# Design review: a minibinder for a Eubacterium DUF952 protein

The binder covers a mixed surface of helices and loops on the target, a DUF952 domain-containing protein from Eubacterium. The site includes a cluster of phenylalanines beside a lysine, a helix bearing a tryptophan, and a loop with both polar and nonpolar side chains. All structures and binding effects described here are computed, not measured in a laboratory.

Target sequence: MFIIHSLKESDWNECKDKKYYGDFSINKFGFIHCSEISTYQWVAPNFKNETEKMVLLVIDTDKLENKVVWEDLRNCGVKYPHIYGLLNISAVVDVVLHLWSDDKEWIVNEELLKYNNES

The starting minibinder has 74 residues and four helices: LPPPPDPEKFATFQRLLERLEEAAAAGDEDAADEVVAEMREFAPPMYRAWARFYREYEDGEISLEELVRLVKMQ

The binder's N-terminal loop and first helix lie against target W42 and the target loop from L73 to V78. Helices 2 and 3 also meet that loop, while helices 3 and 4 cover target F24, K28, F29 and F31. Each step makes replacements in the parent sequence, meaning the best binder up to that point, and is judged against it.

## 1. P3R, L17T and F42M

Introducing P3R, L17T and F42M lowers the predicted affinity. In the parent sequence, binder F42 on helix 2 rests against target N75 and hydrogen-bonds to it through the backbone, while P3 and L17 only graze target W42 and N46. The variant cannot be placed reliably, and no single replacement can be blamed. All three are dropped.

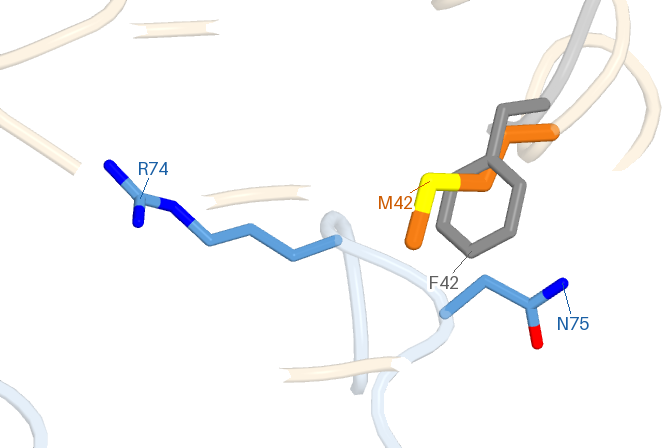
F42M beside target R74 and N75, with the old side chain in gray, the new one in orange and target residues in blue. Here and below, any dashes link polar atoms that lie close in one sampled model; the text counts only contacts that most of the models share.

## 2. E18D

For E18D, computed binding is roughly level with the parent sequence. Neither glutamate nor the shorter aspartate makes a lasting target contact from this helix 1 position, which plausibly explains the tie. The binder keeps E18.

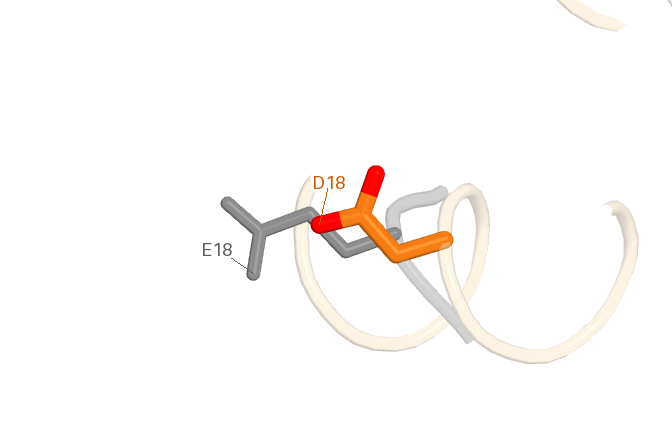
E18D, with no target residue near enough to draw.

## 3. E56Y

The E56Y variant's modelled affinity appears lower than that of the parent sequence. Binder E56, on helix 3, forms a salt bridge with target K28. Tyrosine removes the negative charge and adds bulk, either of which could be costly, though the variant's placement is too uncertain to tell. E56 stays.

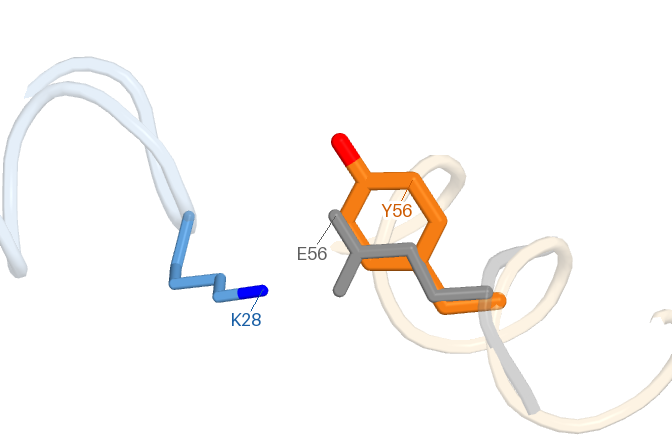
E56Y overlaid on the parent's pose, beside target K28.

## 4. E56R

With E56R in place, the target is predicted to be engaged less well, and again no dependable pose emerges. Arginine would set a positive charge near target K28. Since neutral and positive replacements both lose ground, the acid probably suits this spot in the present design, and it is retained.

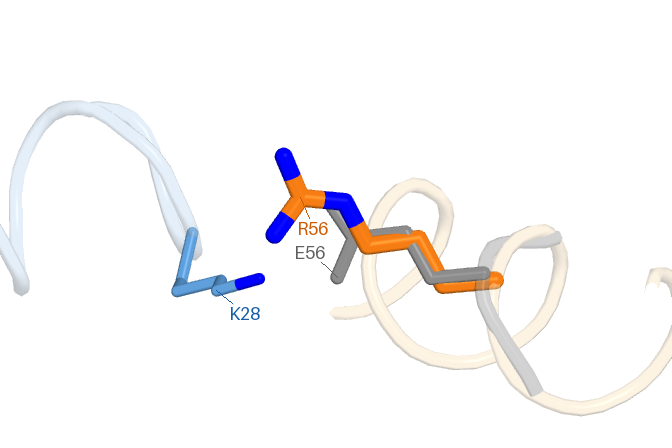
E56R overlaid on the parent's pose, beside target K28.

## 5. P5N

The P5N binder is expected to bind about as strongly as the parent sequence. P5, in the binder's N-terminal loop, lies against target G77 and V78. The asparagine variant has no reliable pose, so contacts cannot explain the tie. It is not adopted.

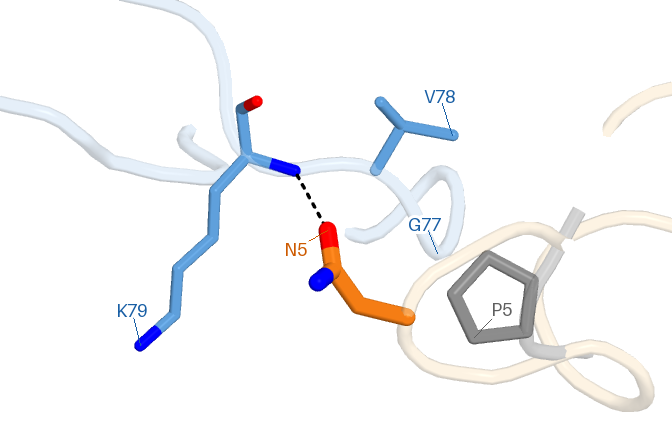
P5N with target G77, V78 and K79.

## 6. F53V, R69N, L70Y and Q74N

Swapped into the parent sequence, F53V, R69N, L70Y and Q74N hardly alter predicted binding. The smaller V53 on helix 3 still meets target K28 and F29, and Y70 on helix 4 covers target F24, K28 and F29 as leucine does. Binder position 69 has no stable contact either way.

The binder's terminal N74 keeps target F29 and adds contact and a backbone hydrogen bond with target H33, while binder M73 loses target F29. These shifts may offset one another. The parent sequence stands.

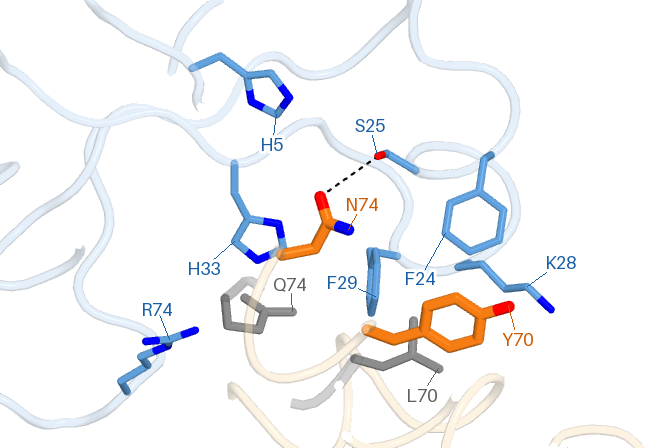
Q74N and L70Y among target residues including F24, K28, F29 and H33.

## 7. L1Q, K9A, F13L and F42L

Introducing L1Q, K9A, F13L and F42L decreases the computed affinity. Binder K9 and F42 normally lean on target N75, and F13 on target R74, while L1 only brushes target Q41. Shrinking three side chains around one target loop may loosen the hold on it, but there is no trustworthy pose to confirm this. The set is discarded.

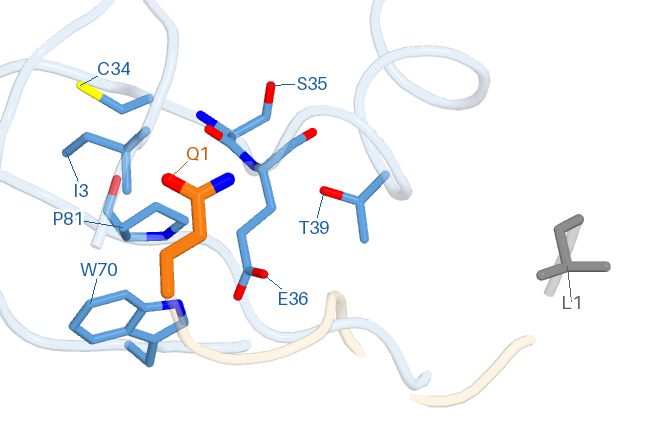
L1Q overlaid on the parent's pose, with target residues including C34, E36, T39 and W70.

## 8. A49V

For A49V, the predicted result is a gain in binding over the parent sequence. On helix 3, alanine touches target F31, whereas valine settles against target F29. Binder L70 meanwhile loses contact with target K28. Valine's two extra methyl groups probably fill the space beside the aromatic cluster better, and V49 is carried forward.

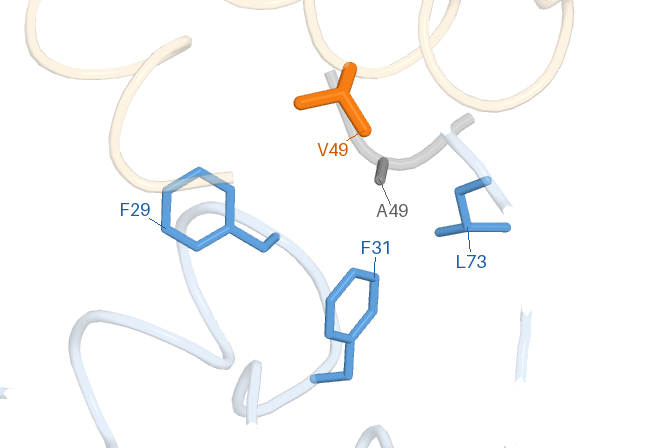
A49V with target F29, F31 and L73.

## 9. P2K, F13W, E21L and E56M

With P2K, F13W, E21L and E56M, modelled affinity appears far lower. In the parent sequence, F13 sits against target R74 and C76 and E56 pairs with target K28, while P2 and E21 make only glancing contacts. Losing the acid echoes steps 3 and 4, and tryptophan might crowd the target loop. The pose is unresolved and the causes cannot be separated. None of the four is kept.

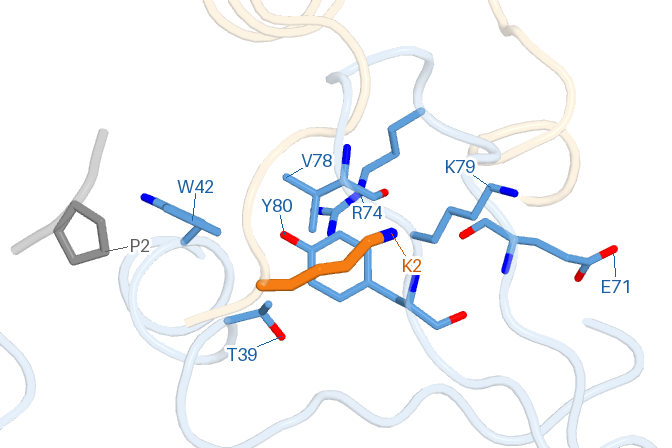
P2K overlaid on the parent's pose, with target residues including T39, W42, R74 and V78.

## 10. L1F, L17F, A43G and Q74N

With L1F, L17F, A43G and Q74N in place, predicted engagement of the target is much worse. Beforehand, binder L1 contacts target Q41 and A43 contacts target R74, with L17 and Q74 only skimming the surface. Glycine could slacken the loop between helices 2 and 3, but the variant's placement is uncertain and the other replacements may matter as much. The parent sequence is unchanged.

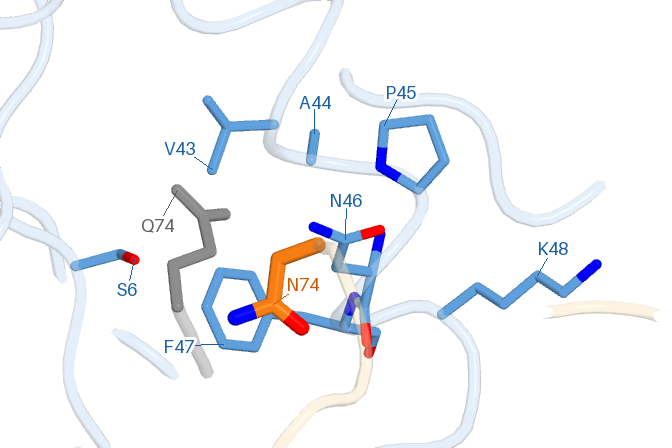
Q74N overlaid on the parent's pose, with target S6 and the stretch from V43 to K48.

## 11. P2L

The P2L binder is computed to bind about as strongly as the parent sequence. Proline only grazes target Q41 and W42, whereas leucine makes backbone hydrogen bonds to both. Bonds near a chain end may do little more than replace bonds to water. P2 remains.

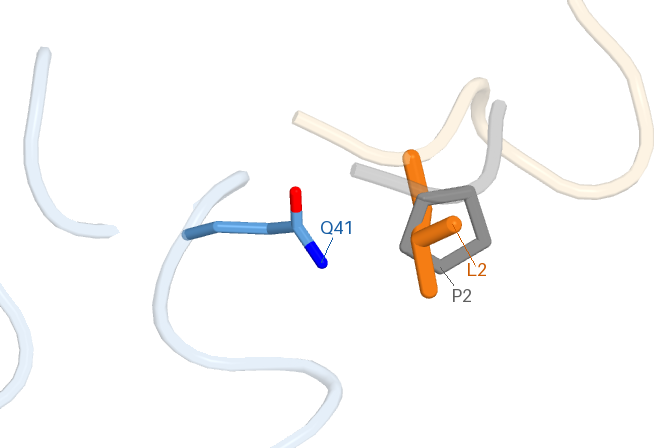
P2L beside target Q41.

## 12. F10L

Swapped into the parent sequence, F10L impairs predicted binding. On helix 1, phenylalanine spans target W42 and C76, but leucine reaches only C76. Binder K9 also loses its hydrogen bond to target N75, and F13 and K72 lose packing against target C76 and N46, respectively.

New contacts from binder P2 to target T39 and from binder D6 to the target C76 backbone do not make up the difference. Reaching W42 seems to help seat the helix, and F10 stays.

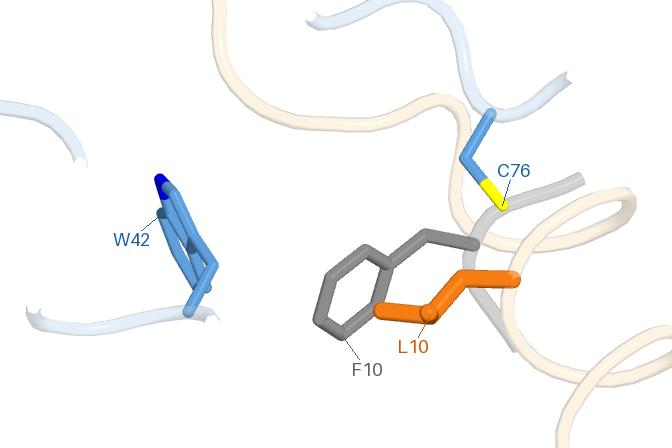
F10L with target W42 and C76.

## 13. P3E, K9R, F10Q and F42Y

Introducing P3E, K9R, F10Q and F42Y reduces the expected affinity. Binder E3 stays peripheral, R9 keeps the hydrogen bond to target N75 and adds contact with C76, and Y42 retains only its backbone bond to N75. The polar Q10 leaves target W42 and scarcely reaches C76. That resembles step 12, though position 10 is not isolated here. The set is dropped.

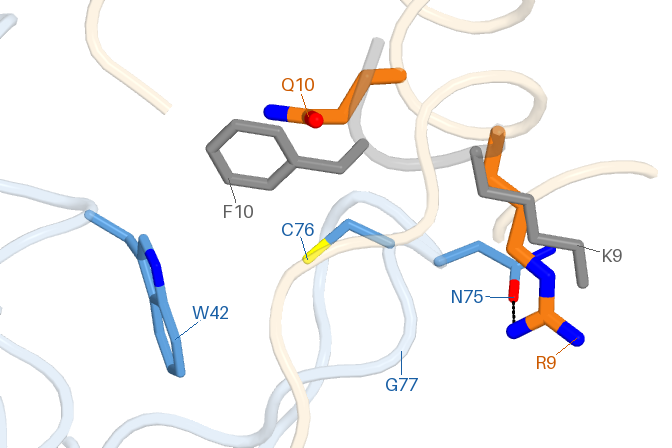
K9R and F10Q with target W42, N75, C76 and G77.

## 14. P45R

For P45R, computed binding shows a gain over the parent sequence. Arginine on helix 3 preserves proline's contact with target L73 and adds a salt bridge to target E71. Its long aliphatic stem and charged tip seem well matched to these neighbors. Binder L70 gains contact with target F29, while K9 loses its hydrogen bond to target N75 and A43 its contact with target R74. R45 joins the parent sequence.

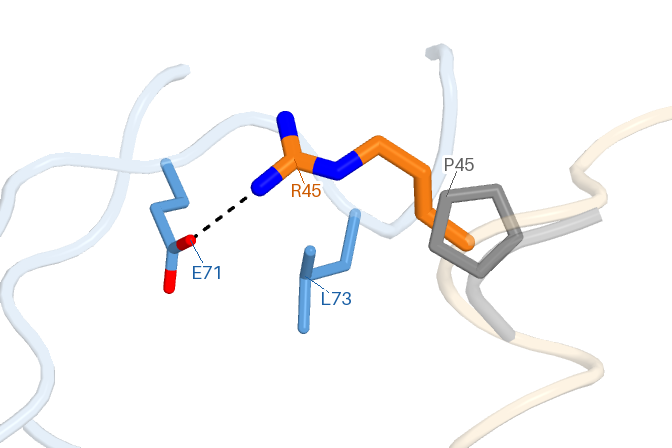
P45R with target E71 and L73.

## 15. D6N, F10I and M46F

The variant with D6N, F10I and M46F appears to have lower modelled affinity. On helix 3, F46 keeps methionine's contacts with target L73 and R74, including the backbone bond to L73. Binder N6 gains a backbone bond to target C76, and A43 regains target R74. I10, however, loses target W42 and only brushes C76, making it the likeliest cause by analogy with step 12. The parent sequence stands.

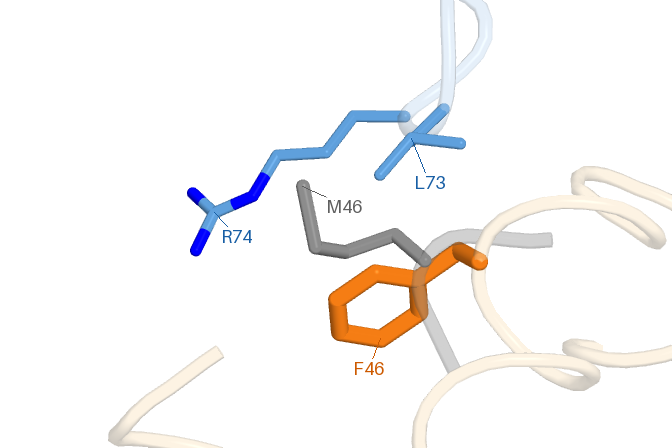
M46F with target L73 and R74.

## 16. D6N, M46F, F53H and Q74I

With D6N, M46F, F53H and Q74I in place, the target is predicted to be engaged better. Binder N6 and F46 make much the same contacts as their predecessors. H53 trades target F29 for K28 and hydrogen-bonds to its backbone, which a phenylalanine side chain cannot do. I74 sets a nonpolar side chain against target F29 and F31, keeping the backbone bond to target H33 but losing the one to R74.

Binder K9, A43 and L70 recover interactions with target N75, R74 and K28, respectively. Binder K72 loses a backbone bond to target N46 and E56 loses its salt bridge, so that charge pair is evidently dispensable here. All four replacements go forward, with the credit undivided.

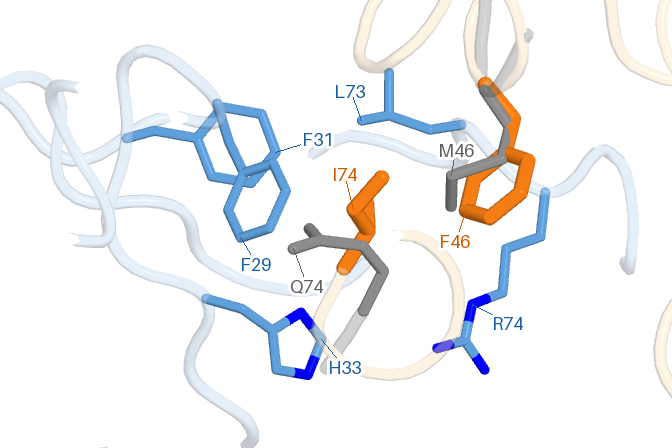
Q74I and M46F with target F29, F31, H33, L73 and R74.

## 17. L1T, K9L and F46I

The binder carrying L1T, K9L and F46I is expected to bind far more weakly. T1 is marginal, and I46 preserves the contacts with target L73 and R74. L9 touches target N75 and C76 but cannot make lysine's hydrogen bond. Despite some new contacts from the N-terminal loop, binder F10 loses both target W42 and C76, suggesting that helix 1 has shifted. Which replacement is responsible is unclear, and none is kept.

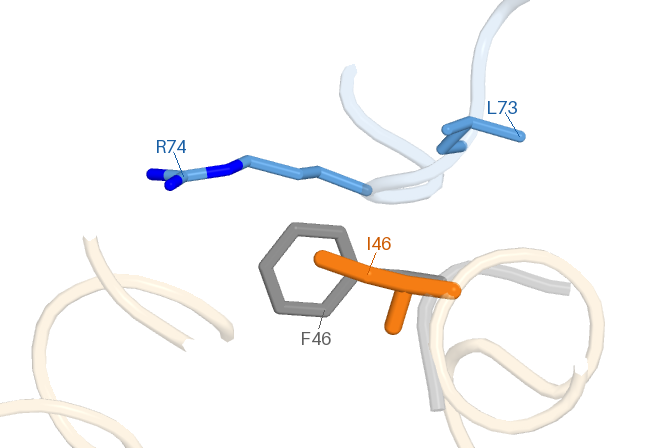
F46I with target L73 and R74.

## 18. P7L, F10I and E18D

Swapped into the parent sequence, P7L, F10I and E18D boost predicted binding. All lie on helix 1. L7 reaches target W42 where proline has no lasting contact, and I10 holds both W42 and C76, unlike in step 15. D18, idle in step 2, now forms a salt bridge with target K48.

Binder N6 and K9 gain interactions with target C76 and E21 hydrogen-bonds to target N49, while P4 and P5 give up their earlier packing. The helix seems to settle differently, though no one replacement can be credited. All three are kept.

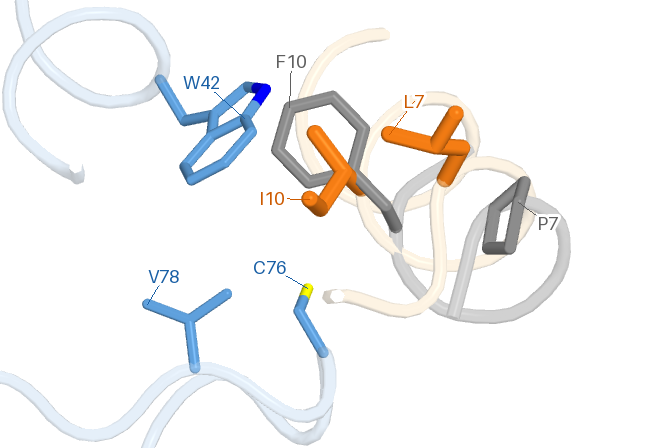
F10I and P7L with target W42, C76 and V78.

## The final design

Step 18 gives the best design, predicted to bind far better than the start and with a confidently modelled interface. It carries D6N, P7L, F10I, E18D, P45R, M46F, A49V, F53H and Q74I.

Final sequence: LPPPPNLEKIATFQRLLDRLEEAAAAGDEDAADEVVAEMREFAPRFYRVWARHYREYEDGEISLEELVRLVKMI

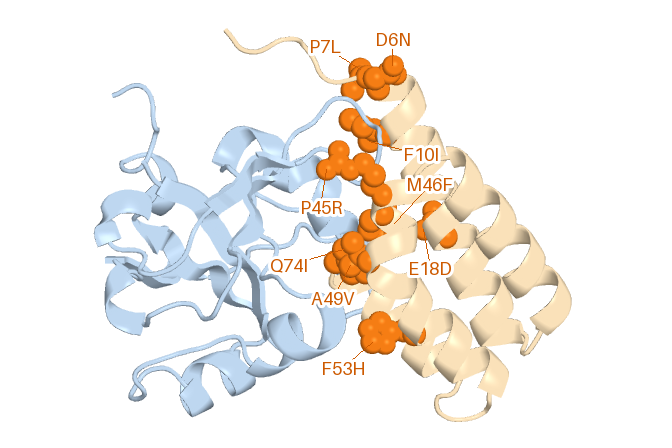
The final complex, with the target in pale blue, the binder in pale orange and side chains that differ from the start as orange spheres.

## What this target wants from a binder

The predictions favor nonpolar cover for target W42 and C76, supplied by binder L7, I10 and F13. At position 10, reaching both seems to matter more than being aromatic: phenylalanine serves, and isoleucine does so in one background but not another. Farther along helix 1, acids at 18 and 21 can meet target K48 and N49.

At the target loop, the models favor arginine at binder 45 for target E71 and L73, and methionine or phenylalanine at 46 against target L73 and R74. Backbone hydrogen bonds from binder 6, 42 and 46 also hold this loop. The target's phenylalanine cluster takes nonpolar side chains at binder 49, 70, 73 and 74, with binder H53 bonding to the target K28 backbone at its edge. Only A49V and P45R are shown to improve predicted binding on their own.

The predictions argue against replacements that pull binder position 10 away from target W42, and against tyrosine or arginine in place of binder E56. Changes at binder 9, 13, 42 and 43 also deserve caution, although they appear only in combinations. An added hydrogen bond near either end of the binder is not in itself a sign of stronger predicted binding.